# Side-chain replacements in a nanobody directed at DgoR

## The starting design

The starting design is a nanobody (VHH) of 120 residues, modelled against the D-galactonate repressor DgoR from Enterobacteriaceae. All structures and binding effects described here are computed, and none of the binders has been made or assayed.

Target sequence: MTLNKTDRIVISLGKQIVSGKYVPGSALPAEAELCEEFETSRNIIREVFRSLMAKRLIEMKRYRGAFVAPRNQWNYLDTEVLQWVLENDYDRVLSAR

Starting nanobody: EVQLLESGGGEVQPGGSLRLSCAASGFTVSDYYMSWYRQAPGKQREWVSVISGEGETKYAESVKGRFTISRDNAKNTLYLQMSSLRAEDTAVYYCARLDPDSDVPPHLSWGQGTLVTVKP

Predicted starting complex, target first:
């Protein structure tokens, strides 16, 4: 299956949110920083944000940008979210050895 | 203490059916997202199905139309009805509870699993 650029960025940021690199309540990097990091346009980053909002992993705050949503608001009926939660829990159990 | 006890696994011919059960204790199943996962030998554990506290269900594409997740709140038990079973469904099936309010991993609580073998 071929993933478009938006999908690849959604997966990258989604996994970082679920793993806690960006903790609930913290800000994501600004759109300009994400455009530079992923070598992409603002339109693509805005599509990524819409996808992450649909998964309820982020909230947009007026004048403050995108923030990671509380864990109890995440969309646990989204198949990618469920898979990312599994992978994160599995990795954390192995690391706790 | 949270406990999840799976049962109902076994050997079955291709095209056959099995019903898996997961008896829960220490919590009320309807207060949580409840899921089935499976793990085939040598593969990563993968999500199969989920039911929300409100009863909304979702399925992995590979099992849609063949598997049905349900629960019996009076018995505090989760079910997975499997039909039209295929060789690729052979796996250990795990019942899981997701606690969305937990701040500390692991967020999933697991049963010990029940083996389903679909004979070639």
């Amino acid at each position: 299956m071929t993933l478009n650029k938006t999908d690849r960025i959604v997966i990258s940021l989604g996994k970082q949110i679920v793993s806690g690199k960006y903790v609930p309540g913290s800000a994501l990097p600004a759109e300009a920083e994400l455009c530079e990091e992923f070598e992409t346009s603002r339109n693509i980053i805005r599509e990524v944000f819409r996808s992450l909002m649909a998964k309820r992993l982020i909230e947009m705050k007026r004048y403050r940008g995108a923030f990671v949503a509380p864990r109890n608001q995440w969309n646990y009926l989204d198949t990618e979210v469920l898979q990312w939660v599994l992978e994160n829990d599995y990795d954390r159990v192995l690391s706790a050895r | 203490e949270v406990q999840l006890l799976e049962s109902g696994g076994g050997e079955v011919q291709p095209g056959g059916s099995l019903r898996l059960s997961c008896a829960a204790s220490g919590f009320t199943v309807s207060d949580y997202y409840m899921s089935w996962y499976r793990q085939a030998p040598g593969k990563q554990r993968e999500w199969v199905s989920v039911i929300s506290g409100e009863g909304e269900t979702k399925y992995a594409e590979s099992v849609k139309g063949r598997f049905t997740i349900s629960r019996d709140n009076a018995k505090n038990t989760l079910y997975l009805q499997m039909s039209s079973l295929r060789a690729e469904d052979t796996a250990v099936y795990y019942c899981a509870r997701l606690d969305p309010d937990s701040d500390v991993p692991p967020h999933l609580s697991w049963g010990q699993g029940t083996l389903v073998t679909v004979k070639p």

Numbering is sequential along each chain and follows no antibody scheme. The nanobody sits on a largely helical surface that includes the target's loop residues Y76 and L77. Its framework takes a direct part: Y37, R45 and W110 gather around target L86, and W47 lies against target T79 and L82. Y33 of CDR1 covers target Y76 and L77, while V50, E56 and K58 of CDR2 also meet L77. CDR3 stretches from target R71, N72 and Y76 to V85, L86, D89 and R92.

Each step makes one replacement in the running best, which at first is the starting design.

## Step 1: D101F

Binder D101, in CDR3, hydrogen-bonds to target N72 and is replaced by phenylalanine. In the D101F variant, the predicted interaction with the target is preserved. The ring rests against N72, so packing may compensate for the lost bond. A tie leaves the running best unchanged.

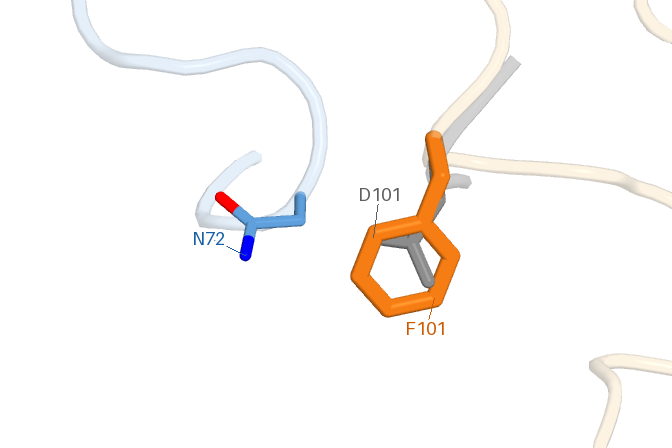
D101F beside target N72, with the old side chain in gray, the new one in orange and the target in blue. Here and below, any dashes link polar atoms that lie close in one sampled model; the text goes by what most predictions agree on, which may be fewer bonds.

## Step 2: E56S

In CDR2, E56 lies against target L77 and is shortened to serine. The complex bearing E56S is likely no different in computed strength from the running best. Serine only grazes L77, which suggests that this contact contributes little. E56 stays.

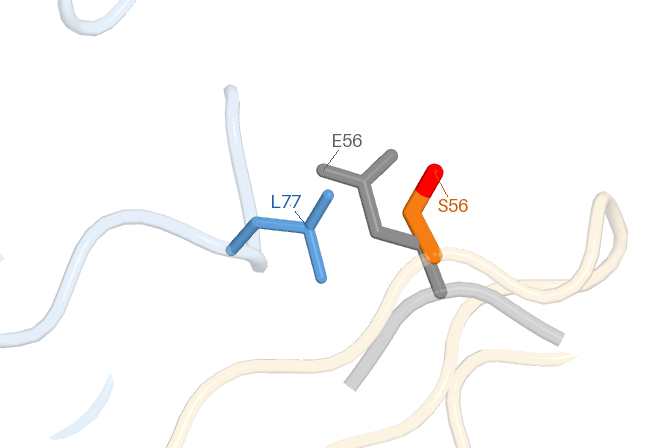
E56S with target L77.

## Step 3: D101Y

Tyrosine now takes the place of binder D101, the hydrogen-bond partner of target N72. Compared with the running best, the D101Y variant is predicted to bind equivalently, and it is set aside. Like phenylalanine, tyrosine leans on N72, and its hydroxyl brings no apparent advantage.

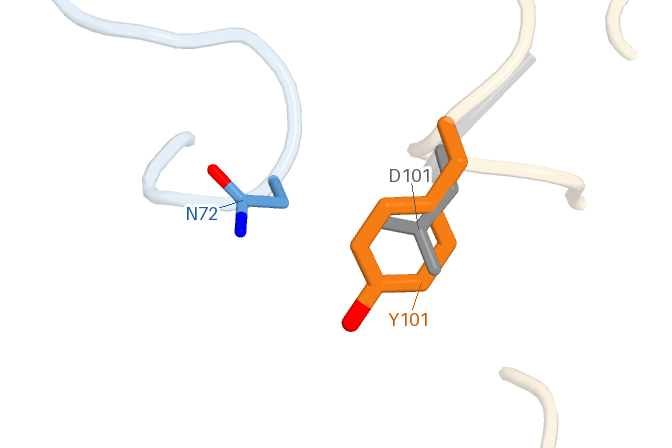
D101Y with target N72.

## Step 4: S52N

S52 of CDR2, in only marginal contact with target L77, becomes asparagine. The modelled interaction is maintained, and serine is kept. Asparagine makes equally little contact, so a modestly larger polar group seems to fit without adding anything.

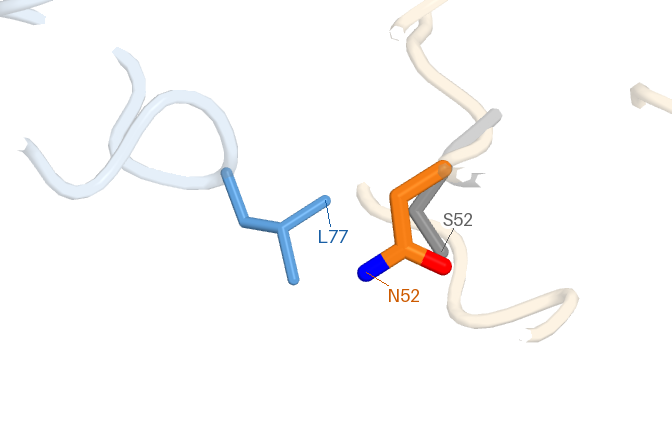
S52N near target L77.

## Step 5: L98G

L98 of CDR3 packs against target Y76, and glycine removes its side chain. The resulting complex is predicted to be looser than with the running best, so L98 remains. The variant cannot be placed reliably on the target. A plausible cause is the loss of nonpolar surface against the aromatic ring, perhaps together with greater loop flexibility.

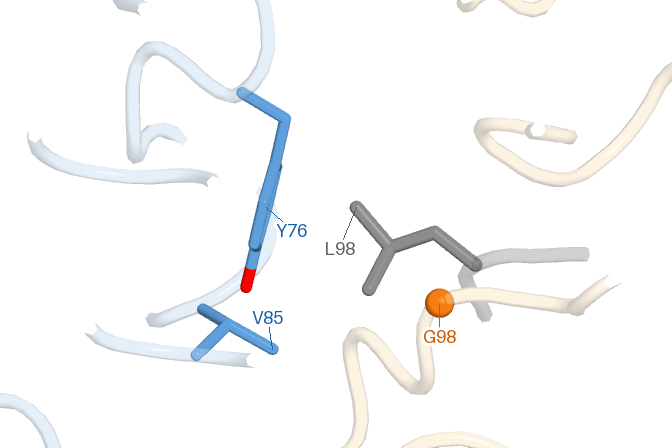
L98G with target Y76 and V85.

## Step 6: P105D

P105 of CDR3, which rests on target R92, is exchanged for aspartate. Its computed binding is judged equivalent, and proline is retained.

Aspartate only brushes target N88 and R92, forming no salt bridge with the arginine. Binder D101 loses its bond to target N72, and binder D103 its salt bridge to target R71. At target D89, packing by binder P106 gives way to packing by L108 and a hydrogen bond from W110. These gains and losses may cancel.

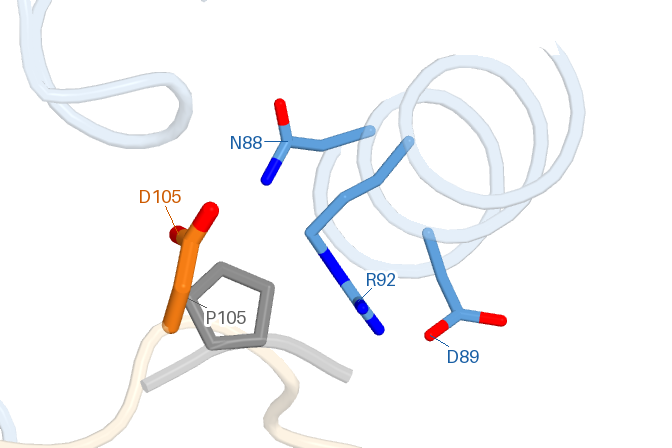
P105D with target N88, D89 and R92.

## Step 7: S52W

Binder S52, at the fringe of target L77, is enlarged to tryptophan. In this variant the predicted interaction is weakened, and the replacement is dropped. No dependable binding geometry emerges. Since asparagine is tolerated here, the much bulkier indole probably exceeds the available room.

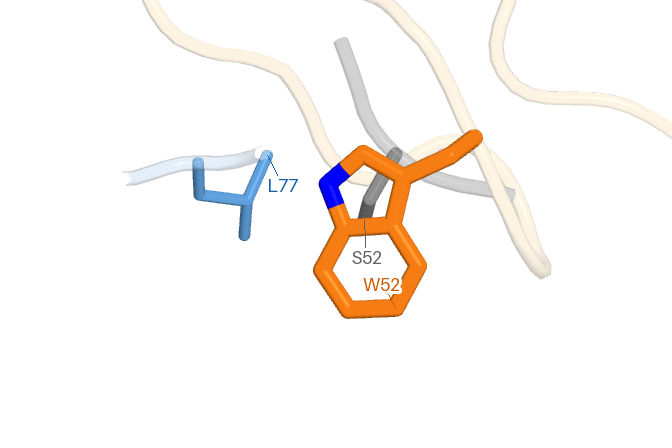
S52W near target L77.

## Step 8: L108G

L108 of CDR3 contacts target V85 and L86 and makes a backbone hydrogen bond to target D89. With glycine in its place, the modelled complex is likely as tight as before, and the running best stands.

Glycine holds no persistent contact. Binder V50 also leaves target L77 and binder P106 leaves target D89, while framework R45 gains contact with target Y90. The contacts do not readily explain why so much can be lost without a predicted cost.

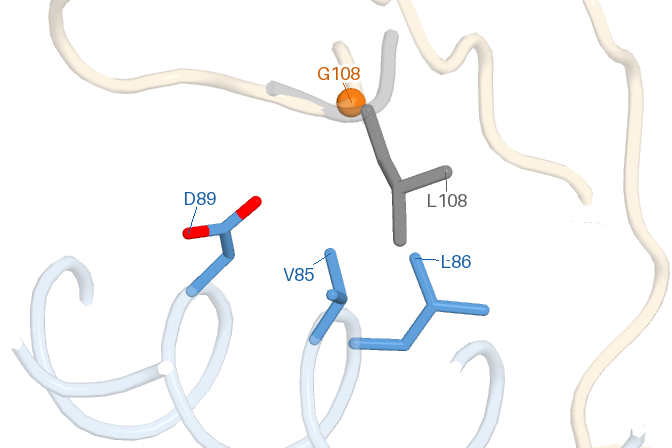
L108G with target V85, L86 and D89.

## Step 9: Y33V

Y33 of CDR1, which spans target Y76 and L77, is reduced to valine. Against the running best, predicted binding is judged equivalent, so tyrosine stays.

Valine reaches only Y76, and the CDR3 contacts shift. Binder P105 meets target S19, and binder P106 meets target W74 and Y76. Meanwhile, target N72 loses its packing with P100 and its bond to D101, and target R71 loses its salt bridge to D103. The new proline contacts may offset these losses.

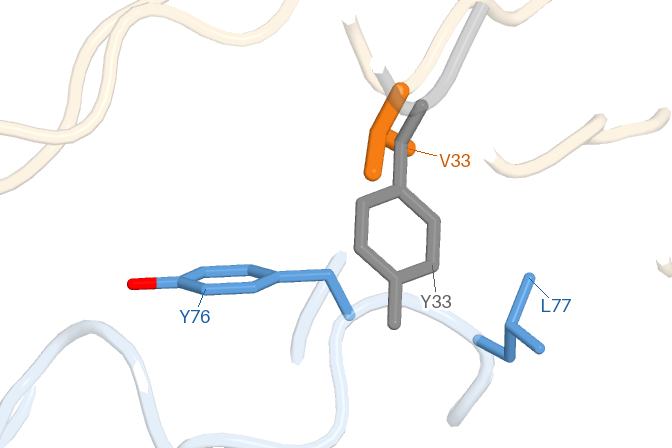
Y33V with target Y76 and L77.

## Step 10: Y33L

The same binder tyrosine, lying over target Y76 and L77, becomes leucine. The computed interaction is preserved, and the running best is unchanged. Leucine touches only Y76, and CDR3 gains and loses the same contacts as with valine. An aromatic ring therefore appears dispensable here, at least when an aliphatic group remains.

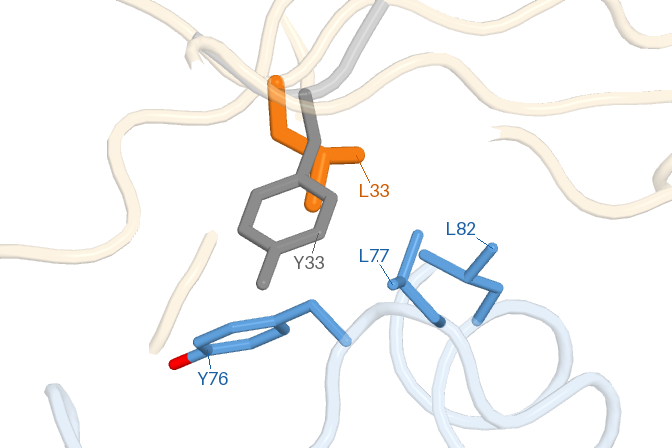
Y33L with target Y76, L77 and L82.

## Step 11: E54D

E54 of CDR2 has no lasting contact with the target and is shortened to aspartate. The complex is expected to be neither tighter nor looser, and E54 is kept. Aspartate is similarly unengaged, consistent with a conservative change outside the interface.

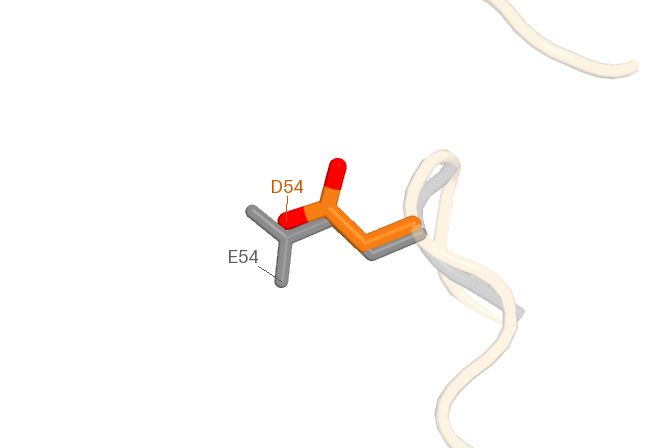
E54D, with no target residue close enough to be drawn.

## Step 12: L98D

Aspartate replaces binder L98, which lies against target Y76. Predicted binding is judged far worse than that of the running best, which keeps its leucine. The variant has no well-defined bound arrangement. Its penalty exceeds that of glycine, probably because aspartate both removes nonpolar packing and puts a charge where shedding water is costly.

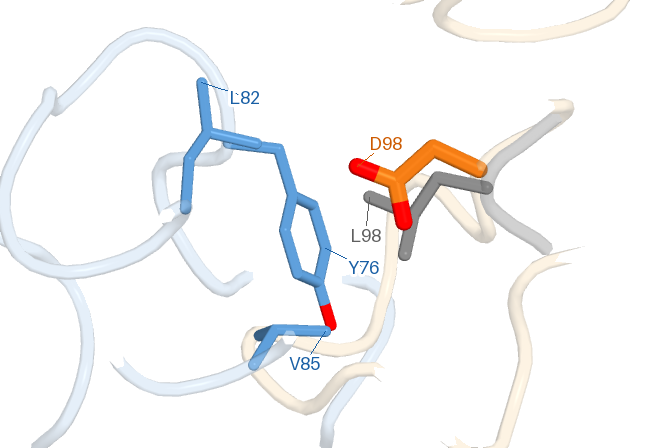
L98D laid onto the earlier design's pose, with target Y76, L82 and V85.

## Step 13: P100T

P100 of CDR3 contacts target N72 and Y76 and shares a backbone-to-backbone hydrogen bond with N72. It is replaced by threonine. In the P100T variant, the predicted interaction is strengthened, and this design becomes the running best.

Threonine retains only the Y76 contact, but binder S102 and V104 now make backbone hydrogen bonds to target R71. The bond from D101 to target N72 and the salt bridge from D103 to R71 disappear, and binder P105 moves from target R92 to S19. Removing the proline ring may free the loop to settle more favorably around R71.

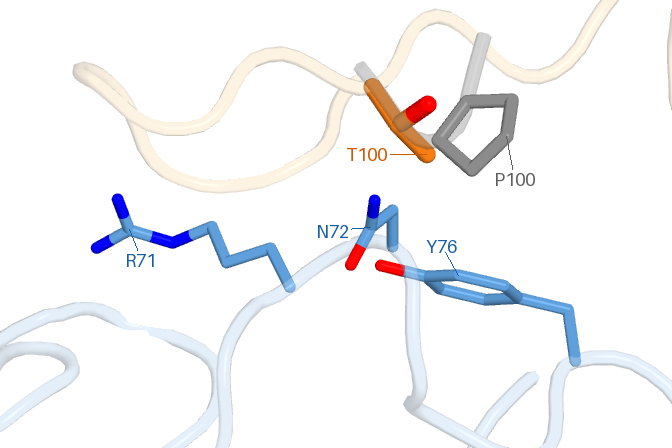
P100T with target R71, N72 and Y76.

## Step 14: S102D

Binder S102, now joined to target R71 by a backbone hydrogen bond, becomes aspartate. The modelled complex is likely no different in strength, so serine stays. The bond persists, as is reasonable for a main-chain interaction, and the added charge forms no salt bridge with R71.

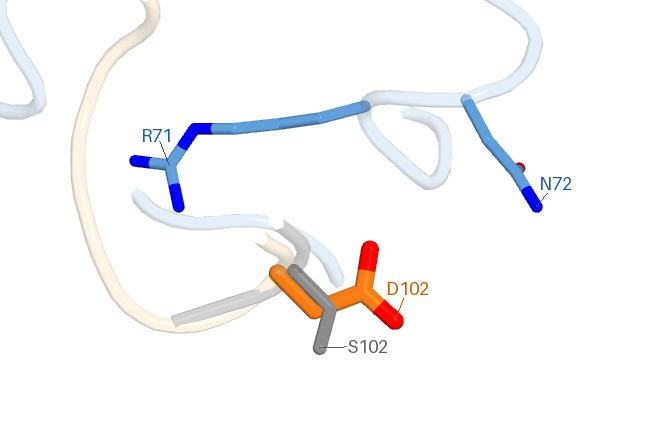
S102D with target R71 and N72.

## Step 15: E56V

Valine is substituted for binder E56, which still rests on target L77. Computed binding is judged equal to that of the running best, and the replacement is not carried forward. Valine keeps the L77 contact. Together with the serine result, this suggests a position fairly indifferent to charge and polarity.

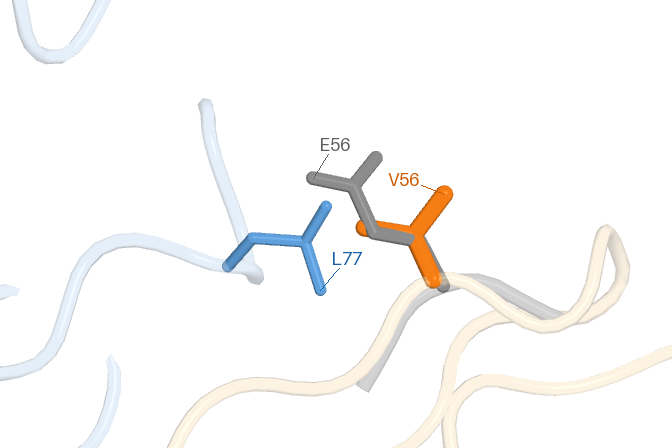
E56V with target L77.

## Step 16: V104E

V104 of CDR3 makes a backbone hydrogen bond to target R71 and is changed to glutamate. The predicted interaction is preserved, and valine is retained. Despite its complementary charge, glutamate scarcely reaches R71 and the bond is lost. New packing between binder H107 and target R92 may make up the difference.

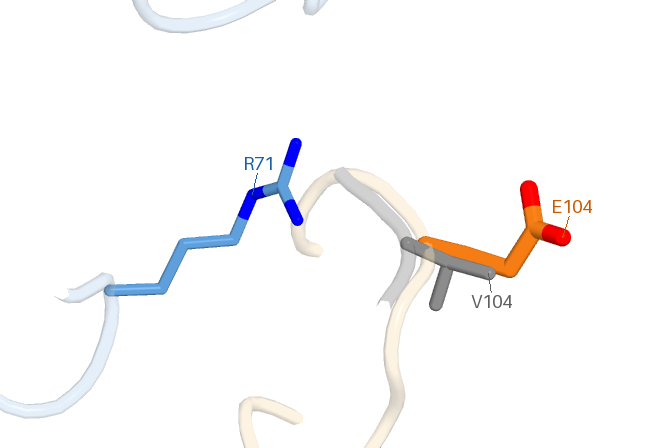
V104E with target R71.

## Step 17: L98D

Binder L98, the packing partner of target Y76, is again replaced by aspartate, this time alongside T100. The complex is predicted to be far looser than with the running best, and L98 is kept. Once more the variant's position on the target is uncertain. The rearranged CDR3 apparently does nothing to accommodate a carboxylate beside Y76.

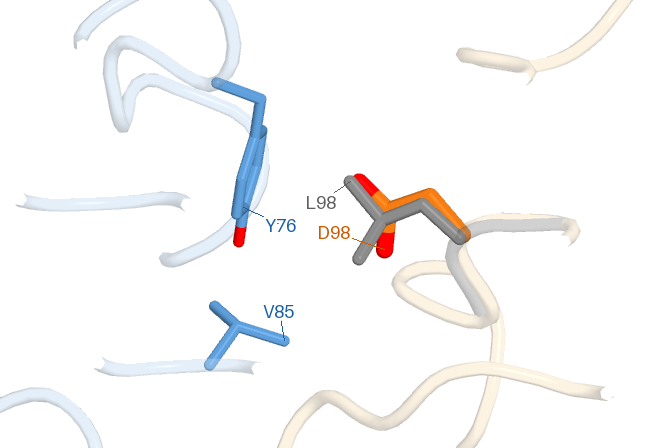
L98D laid onto the earlier design's pose, with target Y76 and V85.

## Step 18: L108Y

In the running best, L108 lies against target V85, L86 and D89, with a backbone hydrogen bond to D89. It is replaced by tyrosine. The variant's predicted binding is judged better, and L108Y joins P100T in the running best.

Tyrosine keeps the V85 and L86 contacts and the backbone bond, though not the packing against D89, and binder S102 loses its bond to target R71. These changes do not explain the gain. The broad ring may cover the nonpolar patch more effectively than leucine, whose removal earlier had no evident cost.

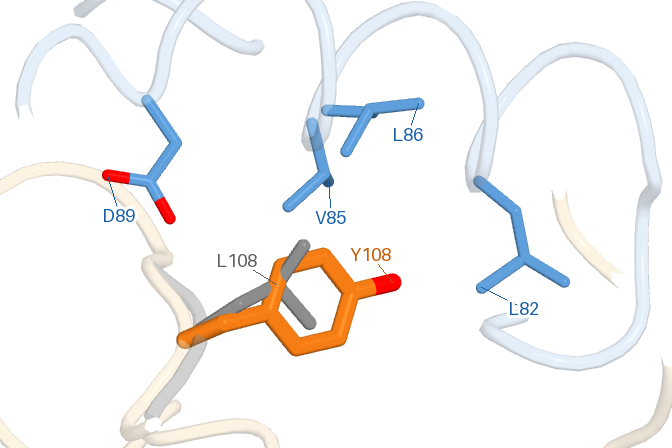
L108Y with target L82, V85, L86 and D89.

## Step 19: T100V

Binder T100, which touches only target Y76, becomes valine, exchanging a hydroxyl for a methyl group. The modelled interaction is strengthened, and the variant becomes the running best.

Valine packs against target R71 and N72 as well as Y76, and binder S102 regains its backbone bond to R71. Valine plausibly keeps the backbone freedom that threonine has over proline, while its wholly nonpolar side chain fits better between the Y76 ring and its neighbors.

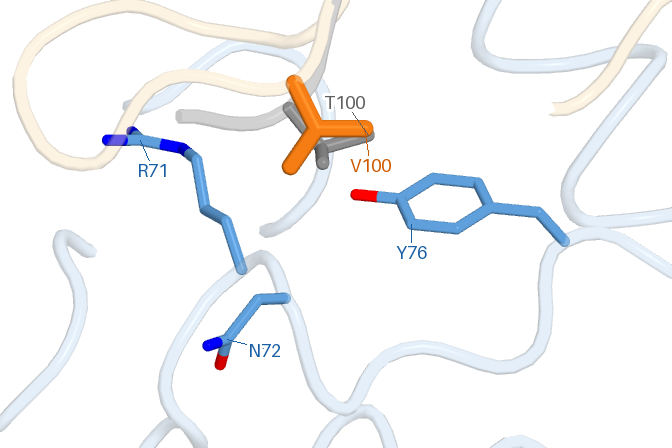
T100V with target R71, N72 and Y76.

## The final design

The best design overall carries P100V/L108Y relative to the start. It is predicted to bind far better than the starting design, and its interface is modelled with confidence.

Final nanobody: EVQLLESGGGEVQPGGSLRLSCAASGFTVSDYYMSWYRQAPGKQREWVSVISGEGETKYAESVKGRFTISRDNAKNTLYLQMSSLRAEDTAVYYCARLDVDSDVPPHYSWGQGTLVTVKP

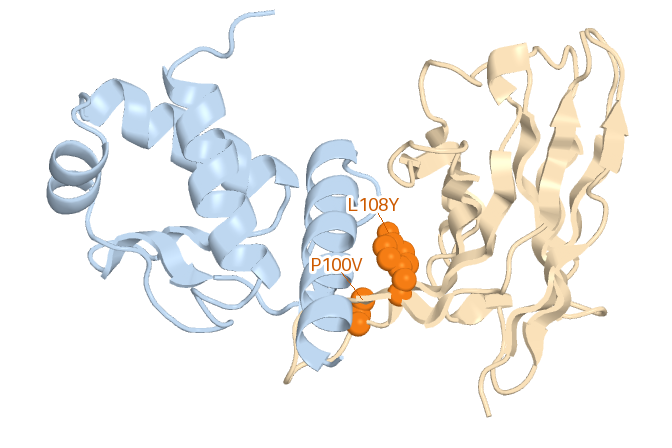
The whole final complex, with the target in pale blue, the binder in pale orange and the side chains of P100V/L108Y as orange spheres.

## What the predictions favor against DgoR

The predictions favor nonpolar cover over two parts of the target. The first centers on Y76 and is served by binder L98 and V100, with Y33 and P106 alongside. Leucine is clearly preferred to glycine or aspartate at position 98. At position 100, a small, branched, nonpolar side chain does best, with valine ahead of threonine and threonine ahead of proline. The second part comprises target V85 and L86, where tyrosine at binder position 108 is preferred to leucine. Framework Y37 and W110 also cover L86, and W47 covers nearby target T79 and L82, although these framework positions are not varied here.

The favored polar contacts rely largely on the backbone: binder S102 and V104 bond to target R71, and binder Y108 to target D89, which also accepts a bond from W110. Acidic side chains at binder positions 102, 104 and 105 bring no predicted benefit, despite the nearby target arginines. Binder positions 33, 54, 56 and 101 tolerate the replacements tried without improving.

The changes to avoid, according to the predictions, are a side chain as bulky as tryptophan at binder position 52, loss of the side chain at position 98 and, above all, a negative charge at position 98 beside target Y76.